# Mutational analysis of a minibinder against FliW

The target was the flagellar assembly factor FliW from Rickettsiales. Its binding site combined largely hydrophobic strand residues with loops bearing aromatic, polar and charged side chains. A 64-residue minibinder faced this surface with two helices. All structures and binding effects described here were computed, not measured.

Target sequence: MFPKGLIGFSDSKNFCFSRSTKNNYKHFKLLQSLDNEQLCFLTLPILLKNKFIKDEDLNNAIKNLELSKSNIAIVLLCSTKEIDGKLKLVVNSRAPVFIDIVTQSAFQYVLHNSNYSLTHLL

Starting binder sequence: MTEKEEYEETVEFLKEYVEVLRRRGYGDYAEDIVEQILNVMVELGISEKVKEAALEEVKKYINN

Folding the sequences together gives this model.
């Protein structure tokens, strides 16, 4: 559940993920709104050590959200962007989603470093 | 996780996402987007064999 919703979708607070797999870090997940069946996001799970966001910036976000590192999952929201007439897969590396596994609450957090892209090309 | 299990989960996931794309009016882009997803998954550690098999199966799904 997203108590504050997602940026641009503040009325959609209840979501569920697609099936779990043992290799979650290798697979995309779908984040489906339970409030609006037309609203579904492709997401990319990441670990603290990843190629998109410095672990320092993720750790600072976790601290500012008052979450526990031992009970957290992190996903990047994916979308598409037209580049040179082709539809390309991109991720929002600027505002990752942090999930408290114990409470099953999720929070989208805008990182302080403005060099992270809203549309990082995959 | 076995390679067979990884293949089956990958195919099932991608078929689900194809239906998401179709509902959003992006059905014509489905093959291209699926291939891009699989290329990222290879970078994340799935085998090229799983990618090739999954892509072929999902293309059949899209075109039927």
């Amino acid at each position: 559940m997203f108590p504050k919703g997602l940026i641009g979708f503040s009325d959609s607070k209840n979501f569920c993920f697609s099936r779990s797999t043992k290799n979650n870090y290798k697979h995309f997940k779908l984040l489906q709104s339970l409030d609006n069946e037309q609203l579904c996001f492709l997401t990319l799970p990441i670990l603290l050590k990843n190629k998109f966001i410095k672990d320092e910036d993720l750790n600072n976000a976790i601290k500012n959200l008052e979450l526990s590192k031992s009970n957290i999952a992190i996903v990047l929201l994916c979308s598409t962007k037209e580049i040179d007439g082709k539809l390309k897969l991109v991720v929002n590396s600027r505002a990752p989603v942090f999930i408290d596994i114990v409470t099953q609450s999720a929070f989208q957090y805008v990182l302080h470093n403005s060099n992270y892209s809203l549309t990082h090309l995959l | 996780m076995t390679e067979k299990e990884e293949y089956e989960e990958t195919v099932e996931f991608l078929k689900e996402y194809v239906e998401v794309l179709r509902r959003r009016g992006y059905g014509d882009y489905a093959e291209d987007i699926v291939e891009q997803i699989l290329n990222v998954m290879v970078e994340l550690g799935i085998s090229e064999k799983v990618k090739e098999a999954a892509l072929e199966e999902v293309k059949k799904y899209i075109n039927n």

Each trial mutated the current lead, initially the starting binder, and was compared with it. Mutated residues always belong to the binder, and their contact partners to the target.

## 1. Gly45 to Leu

Gly45, in a binder loop, grazed target Lys26. Given leucine here, the binder was predicted to bind worse. Leu45 made only the same marginal contact, so glycine's backbone freedom may have been lost without compensation.

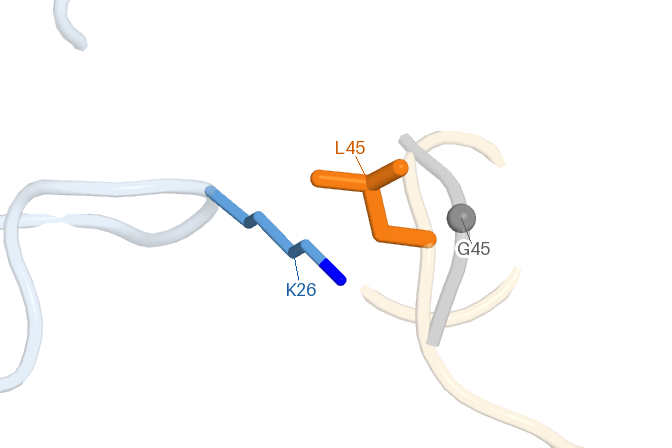
Gly45 to Leu beside target Lys26, with the old residue gray, the new one orange and target residues blue. Here and below, any dashes link polar atoms that lie close in one sampled model; the description keeps to bonds found in a majority of the models.

## 2. Phe13 to His, Glu16 to Leu, Gln36 to Met and Leu44 to Asn

On helix 1, Phe13 contacted target Phe28, Lys29, Leu30 and Leu42, and Glu16 touched Leu30. On helix 2, Gln36 hydrogen-bonded to the backbone of Leu87 and Leu89, and Leu44 touched Lys26. When these mutations were tried, modelled binding dropped.

His13 turned to bond with Ser18 and the Arg19 backbone, Met36 merely rested on Leu89, and Asn44 made little contact; Leu16 kept Leu30. Lost hydrophobic packing and backbone bonds were both plausible causes.

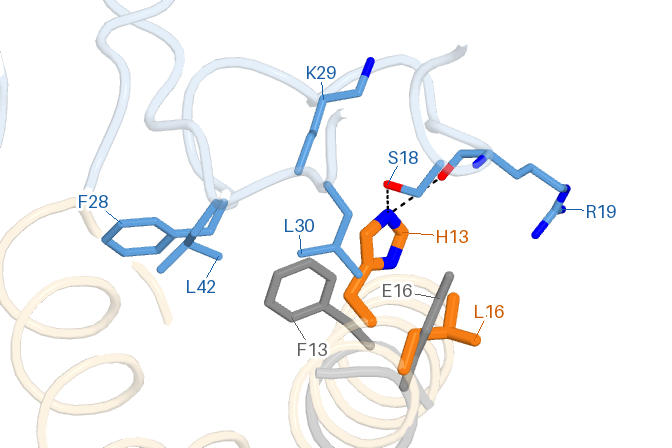
Phe13 to His and Glu16 to Leu, with target Ser18, Arg19, Phe28, Leu30 and Leu42.

## 3. Glu16 to Arg, Tyr29 to His, Met41 to Gln and Leu44 to Phe

Glu16 lay against target Leu30, while on helix 2 Tyr29 met Leu87, Met41 met His27 and Phe28, and Leu44 met Lys26. The combination was expected to leave binding about as it was, and was not kept.

Gln41 added a hydrogen bond to the Phe28 backbone, His29 kept Leu87, and Phe44 moved to Phe52. Arg16 largely left Leu30, and binder Glu12 lost its salt bridge to Arg19, so gains and losses may have cancelled.

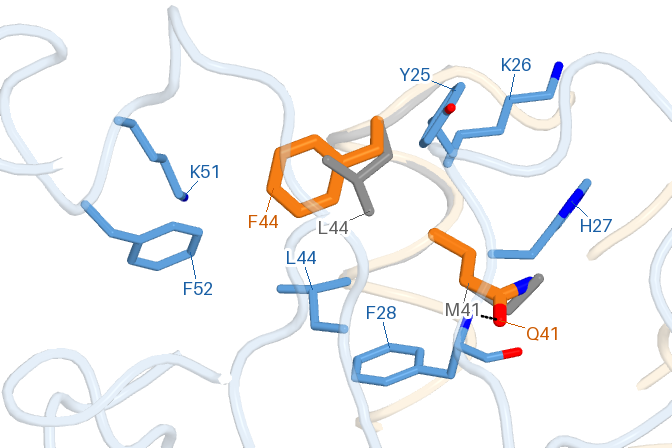
Leu44 to Phe and Met41 to Gln, with target Lys26, His27, Phe28 and Phe52.

## 4. Arg24 to Lys

Arg24, on helix 1, brushed target Gln38, Leu39 and Cys40. This mutation kept predicted affinity essentially unchanged, and the current lead stood. Lys24 preserved the charge and hydrogen-bonded to the Cys40 backbone, apparently to little benefit.

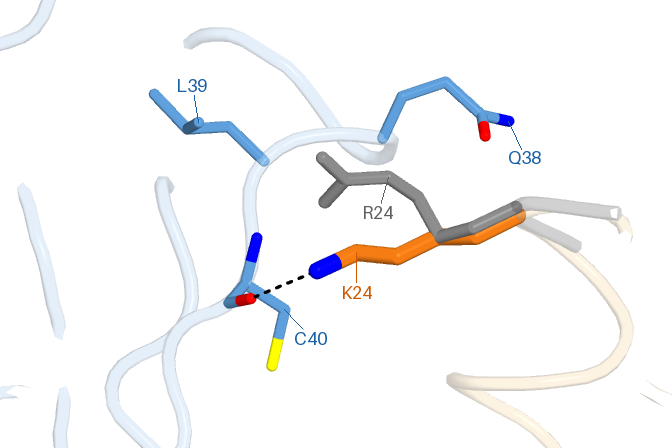
Arg24 to Lys beside target Gln38, Leu39 and Cys40.

## 5. Glu9 to Tyr, Tyr29 to Trp, Ile33 to Ser and Val40 to Leu

Glu9, on helix 1, touched target Thr21. On helix 2, Tyr29 and Ile33 shared Leu87, and Val40 contacted Phe28 and Leu122. The computed effect was weaker binding.

Trp29 and Leu40 both reached additional residues, but Tyr9 made only glancing contacts, Ser33 disengaged, and binder Gln36 lost its bond to Leu87. These losses may have outweighed the added packing.

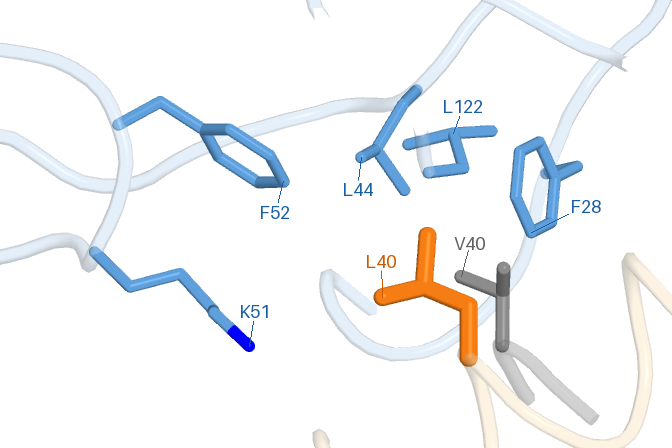
Val40 to Leu among target Phe28, Leu44, Phe52 and Leu122.

## 6. Glu12 to Asp, Tyr26 to Glu, Ile33 to Val and Gly45 to Pro

Glu12, on helix 1, formed a salt bridge with target Arg19. Ile33 rested on Leu87, which Tyr26 of helix 2 skimmed, and Gly45 lay near Lys26. The predicted effect on binding was unfavorable.

Asp12 lost the bridge, Val33 only grazed Thr80, and neither Glu26 nor Pro45 held a contact. Shorter side chains or a constrained loop could have been responsible.

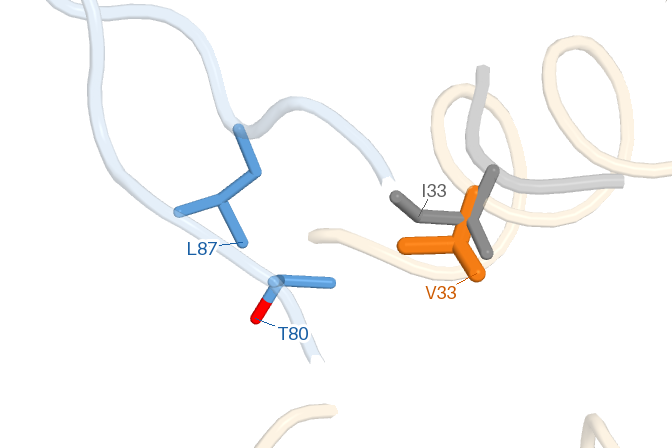
Ile33 to Val beside target Thr80 and Leu87.

## 7. Phe13 to Trp

Phe13 occupied the patch formed by target Phe28, Lys29, Leu30 and Leu42. With tryptophan there, the binder was predicted to bind less well. Trp13 kept those partners, but binder Val20 lost Cys40 and binder Ile37 lost Leu42, suggesting that the larger ring disturbed neighboring packing.

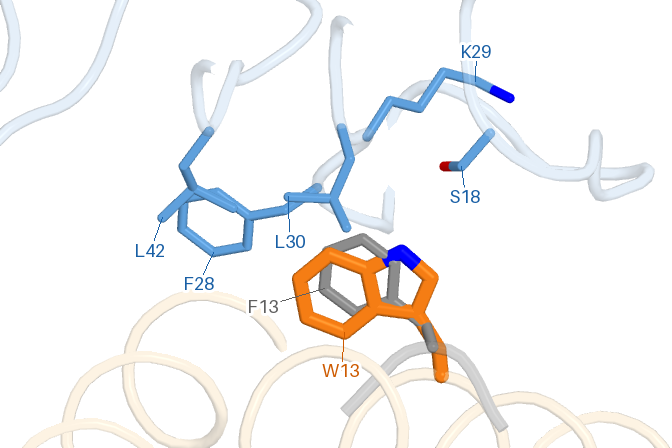
Phe13 to Trp against target Phe28, Lys29, Leu30 and Leu42.

## 8. Glu9 to Leu

Glu9 lay against target Thr21. When leucine was tried, modelled binding held about steady, and the current lead remained. Leu9 shifted to Lys22 and Tyr25, a gain possibly offset as binder Glu12 lost its salt bridge and binder Leu44 left Lys26.

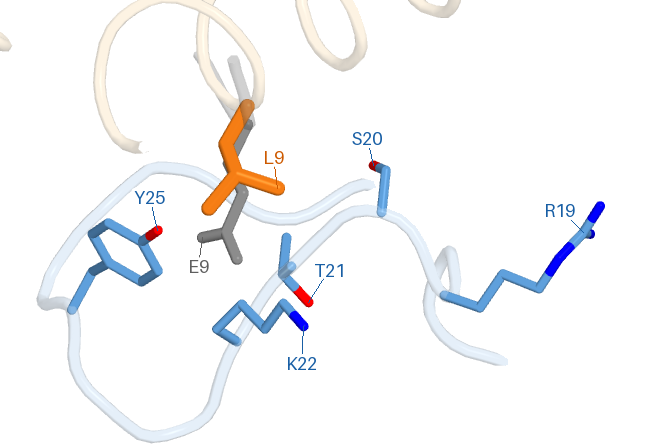
Glu9 to Leu near target Thr21, Lys22 and Tyr25.

## 9. Glu12 to Asp, Glu16 to Ser, Tyr17 to Arg and Tyr29 to Leu

Along helix 1, Glu12 paired with target Arg19, Glu16 touched Leu30, and Tyr17 covered Leu30 and Leu42; on helix 2, Tyr29 met Leu87. These mutations were expected to weaken binding greatly.

No reliable bound arrangement emerged, so new contacts could not be assigned. Placing a charged arginine over two leucines was one possible cause.

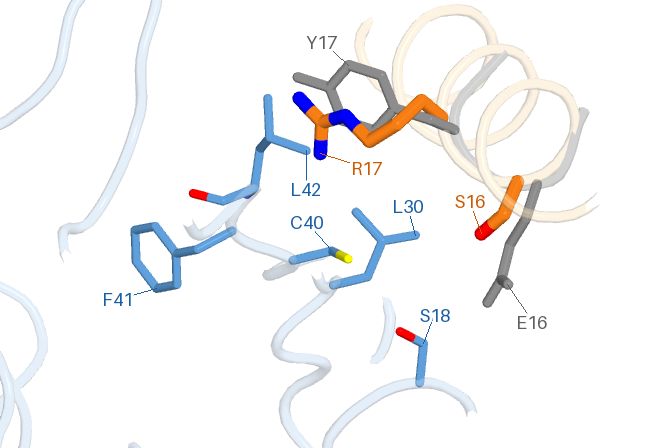
Glu16 to Ser and Tyr17 to Arg, superimposed on the earlier design's pose, near target Leu30, Cys40 and Leu42.

## 10. Met1 to Asn, Glu9 to Leu, Ile33 to Leu and Met41 to Gln

The terminal Met1 contacted target Lys22 and Asn23, Glu9 touched Thr21, Ile33 touched Leu87, and Met41 lay on His27 and Phe28. Together the mutations raised predicted affinity, and this variant became the current lead.

Asn1 had no stable partner and Leu9 kept Thr21. Leu33 spanned Thr80, Leu87 and Leu89, while Gln41 added a bond to the Phe28 backbone. Binder Glu6 also bonded to His27, and binder Tyr26 settled on Leu87. Broader packing and new hydrogen bonds probably helped, although no single mutation could be credited.

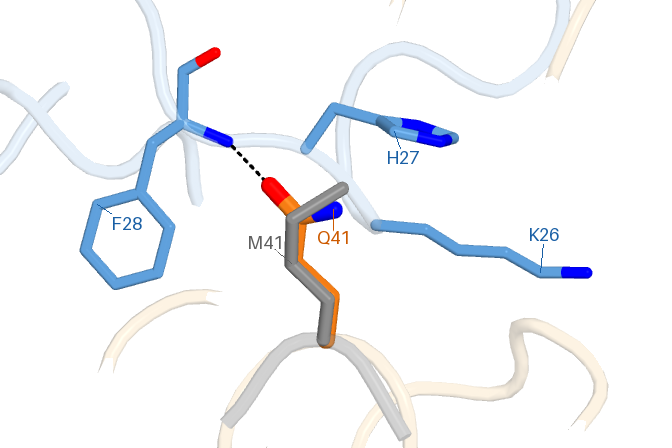
Met41 to Gln beside target Lys26, His27 and Phe28.

## 11. Phe13 to Leu, Val40 to Ile, Glu43 to Tyr and Leu44 to Ser

Phe13 sat in the target's hydrophobic patch. On helix 2, Val40 touched Phe28 and Leu122, Glu43 formed a salt bridge with Lys51, and Leu44 met Lys26. The computed effect was much weaker binding.

Ile40 kept its partners, but Leu13 lost Leu42, Tyr43 lost the bridge and Ser44 disengaged. Binder Glu6 and Gln41 also left His27. The accumulated losses along the target's loops may explain the decline.

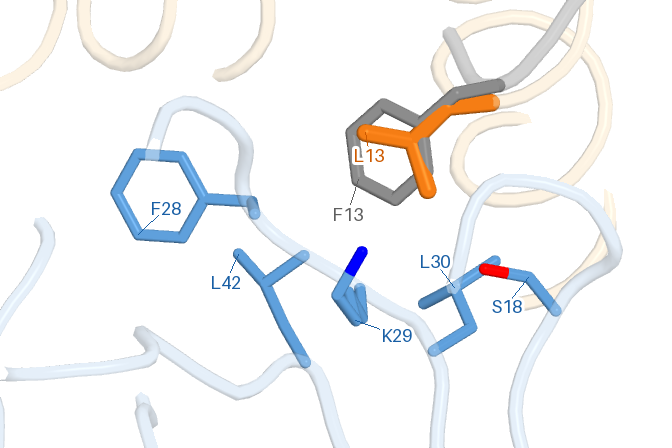
Phe13 to Leu with target Phe28, Lys29, Leu30 and Leu42.

## 12. Val40 to Thr

Val40 contacted target Phe28 and Leu122. The predicted effect of threonine on binding was roughly neutral, and valine stayed. Thr40 retained only Phe28, suggesting that a similarly shaped side chain could serve despite its hydroxyl group.

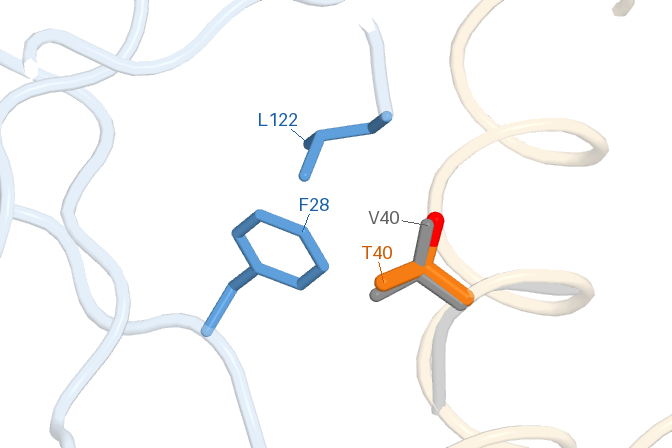
Val40 to Thr beside target Phe28 and Leu122.

## 13. Phe13 to Met

Phe13 still rested on target Phe28, Lys29, Leu30 and Leu42. Given methionine, the binder was predicted to bind better, and the mutation was carried forward.

Met13 touched only Phe28 and Leu30; binder Leu9 gained Ser20, and binder Glu6 lost its bond to His27. These contacts did not explain the gain, although a flexible, unbranched hydrophobic chain may have fitted more comfortably.

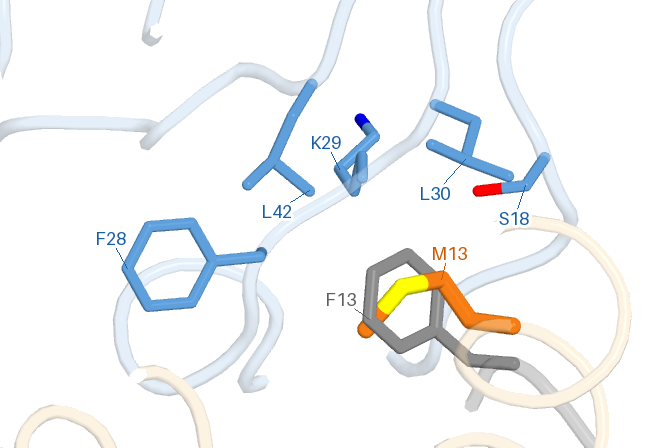
Phe13 to Met with target Phe28, Lys29, Leu30 and Leu42.

## 14. Glu6 to Asp

Glu6, on helix 1, now leaned on target His27 without a hydrogen bond. When aspartate was tried, modelled binding rose, giving a new current lead. Asp6 both touched and bonded to His27, and binder Asn1 bonded to Thr21. The shorter chain probably positioned its carboxylate better.

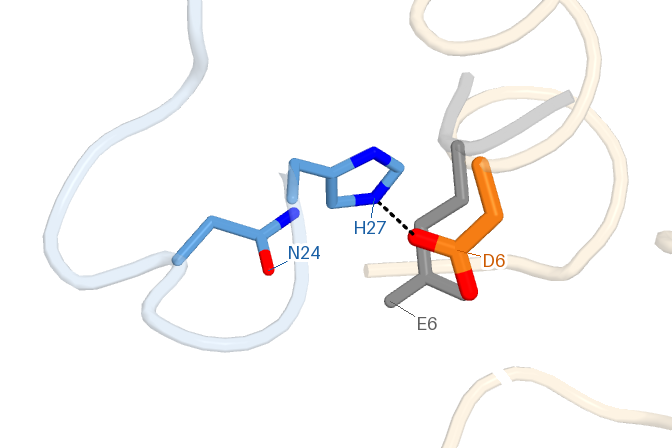
Glu6 to Asp beside target Asn24 and His27.

## 15. Ile46 to Tyr

Ile46, in a binder loop, lay against target Lys26 and His27. Tyrosine was expected to weaken binding. Tyr46 kept both partners and bonded to His27, but binder Asp6 left His27 for a salt bridge with Lys26, and binder Asn1 lost its Thr21 bond. The ring may have displaced more useful interactions than it supplied.

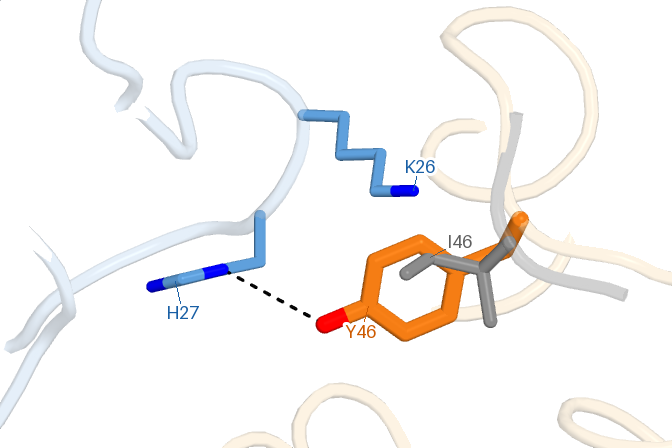
Ile46 to Tyr against target Lys26 and His27.

## 16. Gln41 to Asp

Gln41 contacted target His27 and Phe28 and bonded to the latter's backbone. This mutation lowered predicted affinity. In an altered pose, Asp41 paired with Lys51, while binder Leu44 and Ile46 lost Lys26. The short, charged side chain apparently could not replace glutamine's combination of packing and hydrogen bonding.

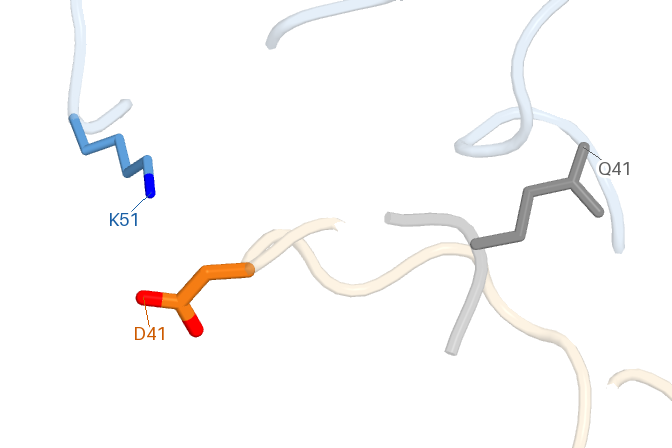
Gln41 to Asp near target Lys51, with the previous binder superimposed on the new pose.

## 17. Ile46 to Glu

Ile46 offered a nonpolar surface to target Lys26 and His27. The computed effect of glutamate was weaker binding. Glu46 formed a salt bridge with Lys26 and bonded to His27, but binder Asp6 and Thr10 lost their bonds to that histidine. As with tyrosine, competition for His27 was a plausible cause.

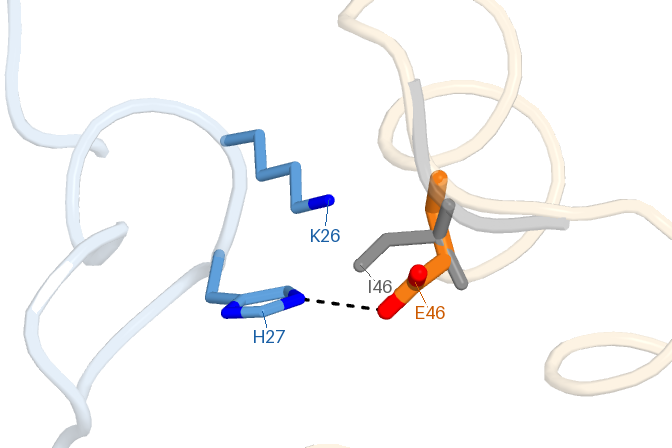
Ile46 to Glu beside target Lys26 and His27.

## 18. Glu12 to Thr

Glu12 formed a salt bridge with target Arg19. The predicted effect on binding was about neutral, and glutamate was retained. Thr12 had no lasting contact, suggesting that the bridge contributed little.

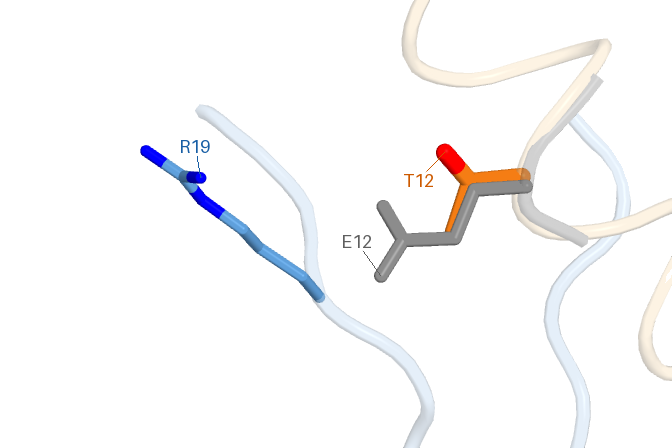
Glu12 to Thr near target Arg19.

## What the predictions favored

The best design, from trial 14, carried Met1 to Asn, Glu6 to Asp, Glu9 to Leu, Phe13 to Met, Ile33 to Leu and Met41 to Gln. It was predicted to bind far better than the starting binder, with a confidently modelled interface.

Final binder sequence: NTEKEDYELTVEMLKEYVEVLRRRGYGDYAEDLVEQILNVQVELGISEKVKEAALEEVKKYINN

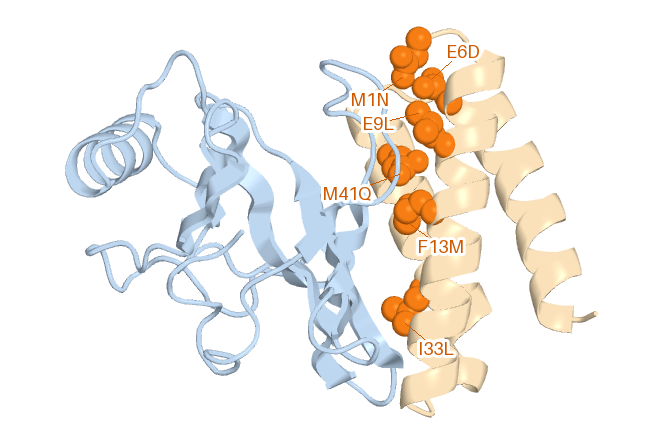
The final complex, with the target pale blue, the binder pale orange and side chains that differ from the start as orange spheres.

The predictions favored hydrophobic coverage of target Phe28, Leu30 and Leu42 by binder Met13, Tyr17, Ile37 and Val40. Position 13 did better with methionine than phenylalanine, and worse with bulky tryptophan. Binder Tyr29 and Leu33 covered target Leu87, and binder Gln36 bonded to the backbone there, although these positions were only varied in combinations.

Around target His27 and Phe28, the preferred binder had a short carboxylate at position 6, glutamine rather than aspartate at 41, and nonpolar isoleucine at 46. Positions 9, 12, 24 and 40 tolerated the single mutations tried. The predictions argued against leucine in place of Gly45, combinations that put polar residues on the hydrophobic patches, and new polar contacts at position 46 that displaced existing bonds to target His27.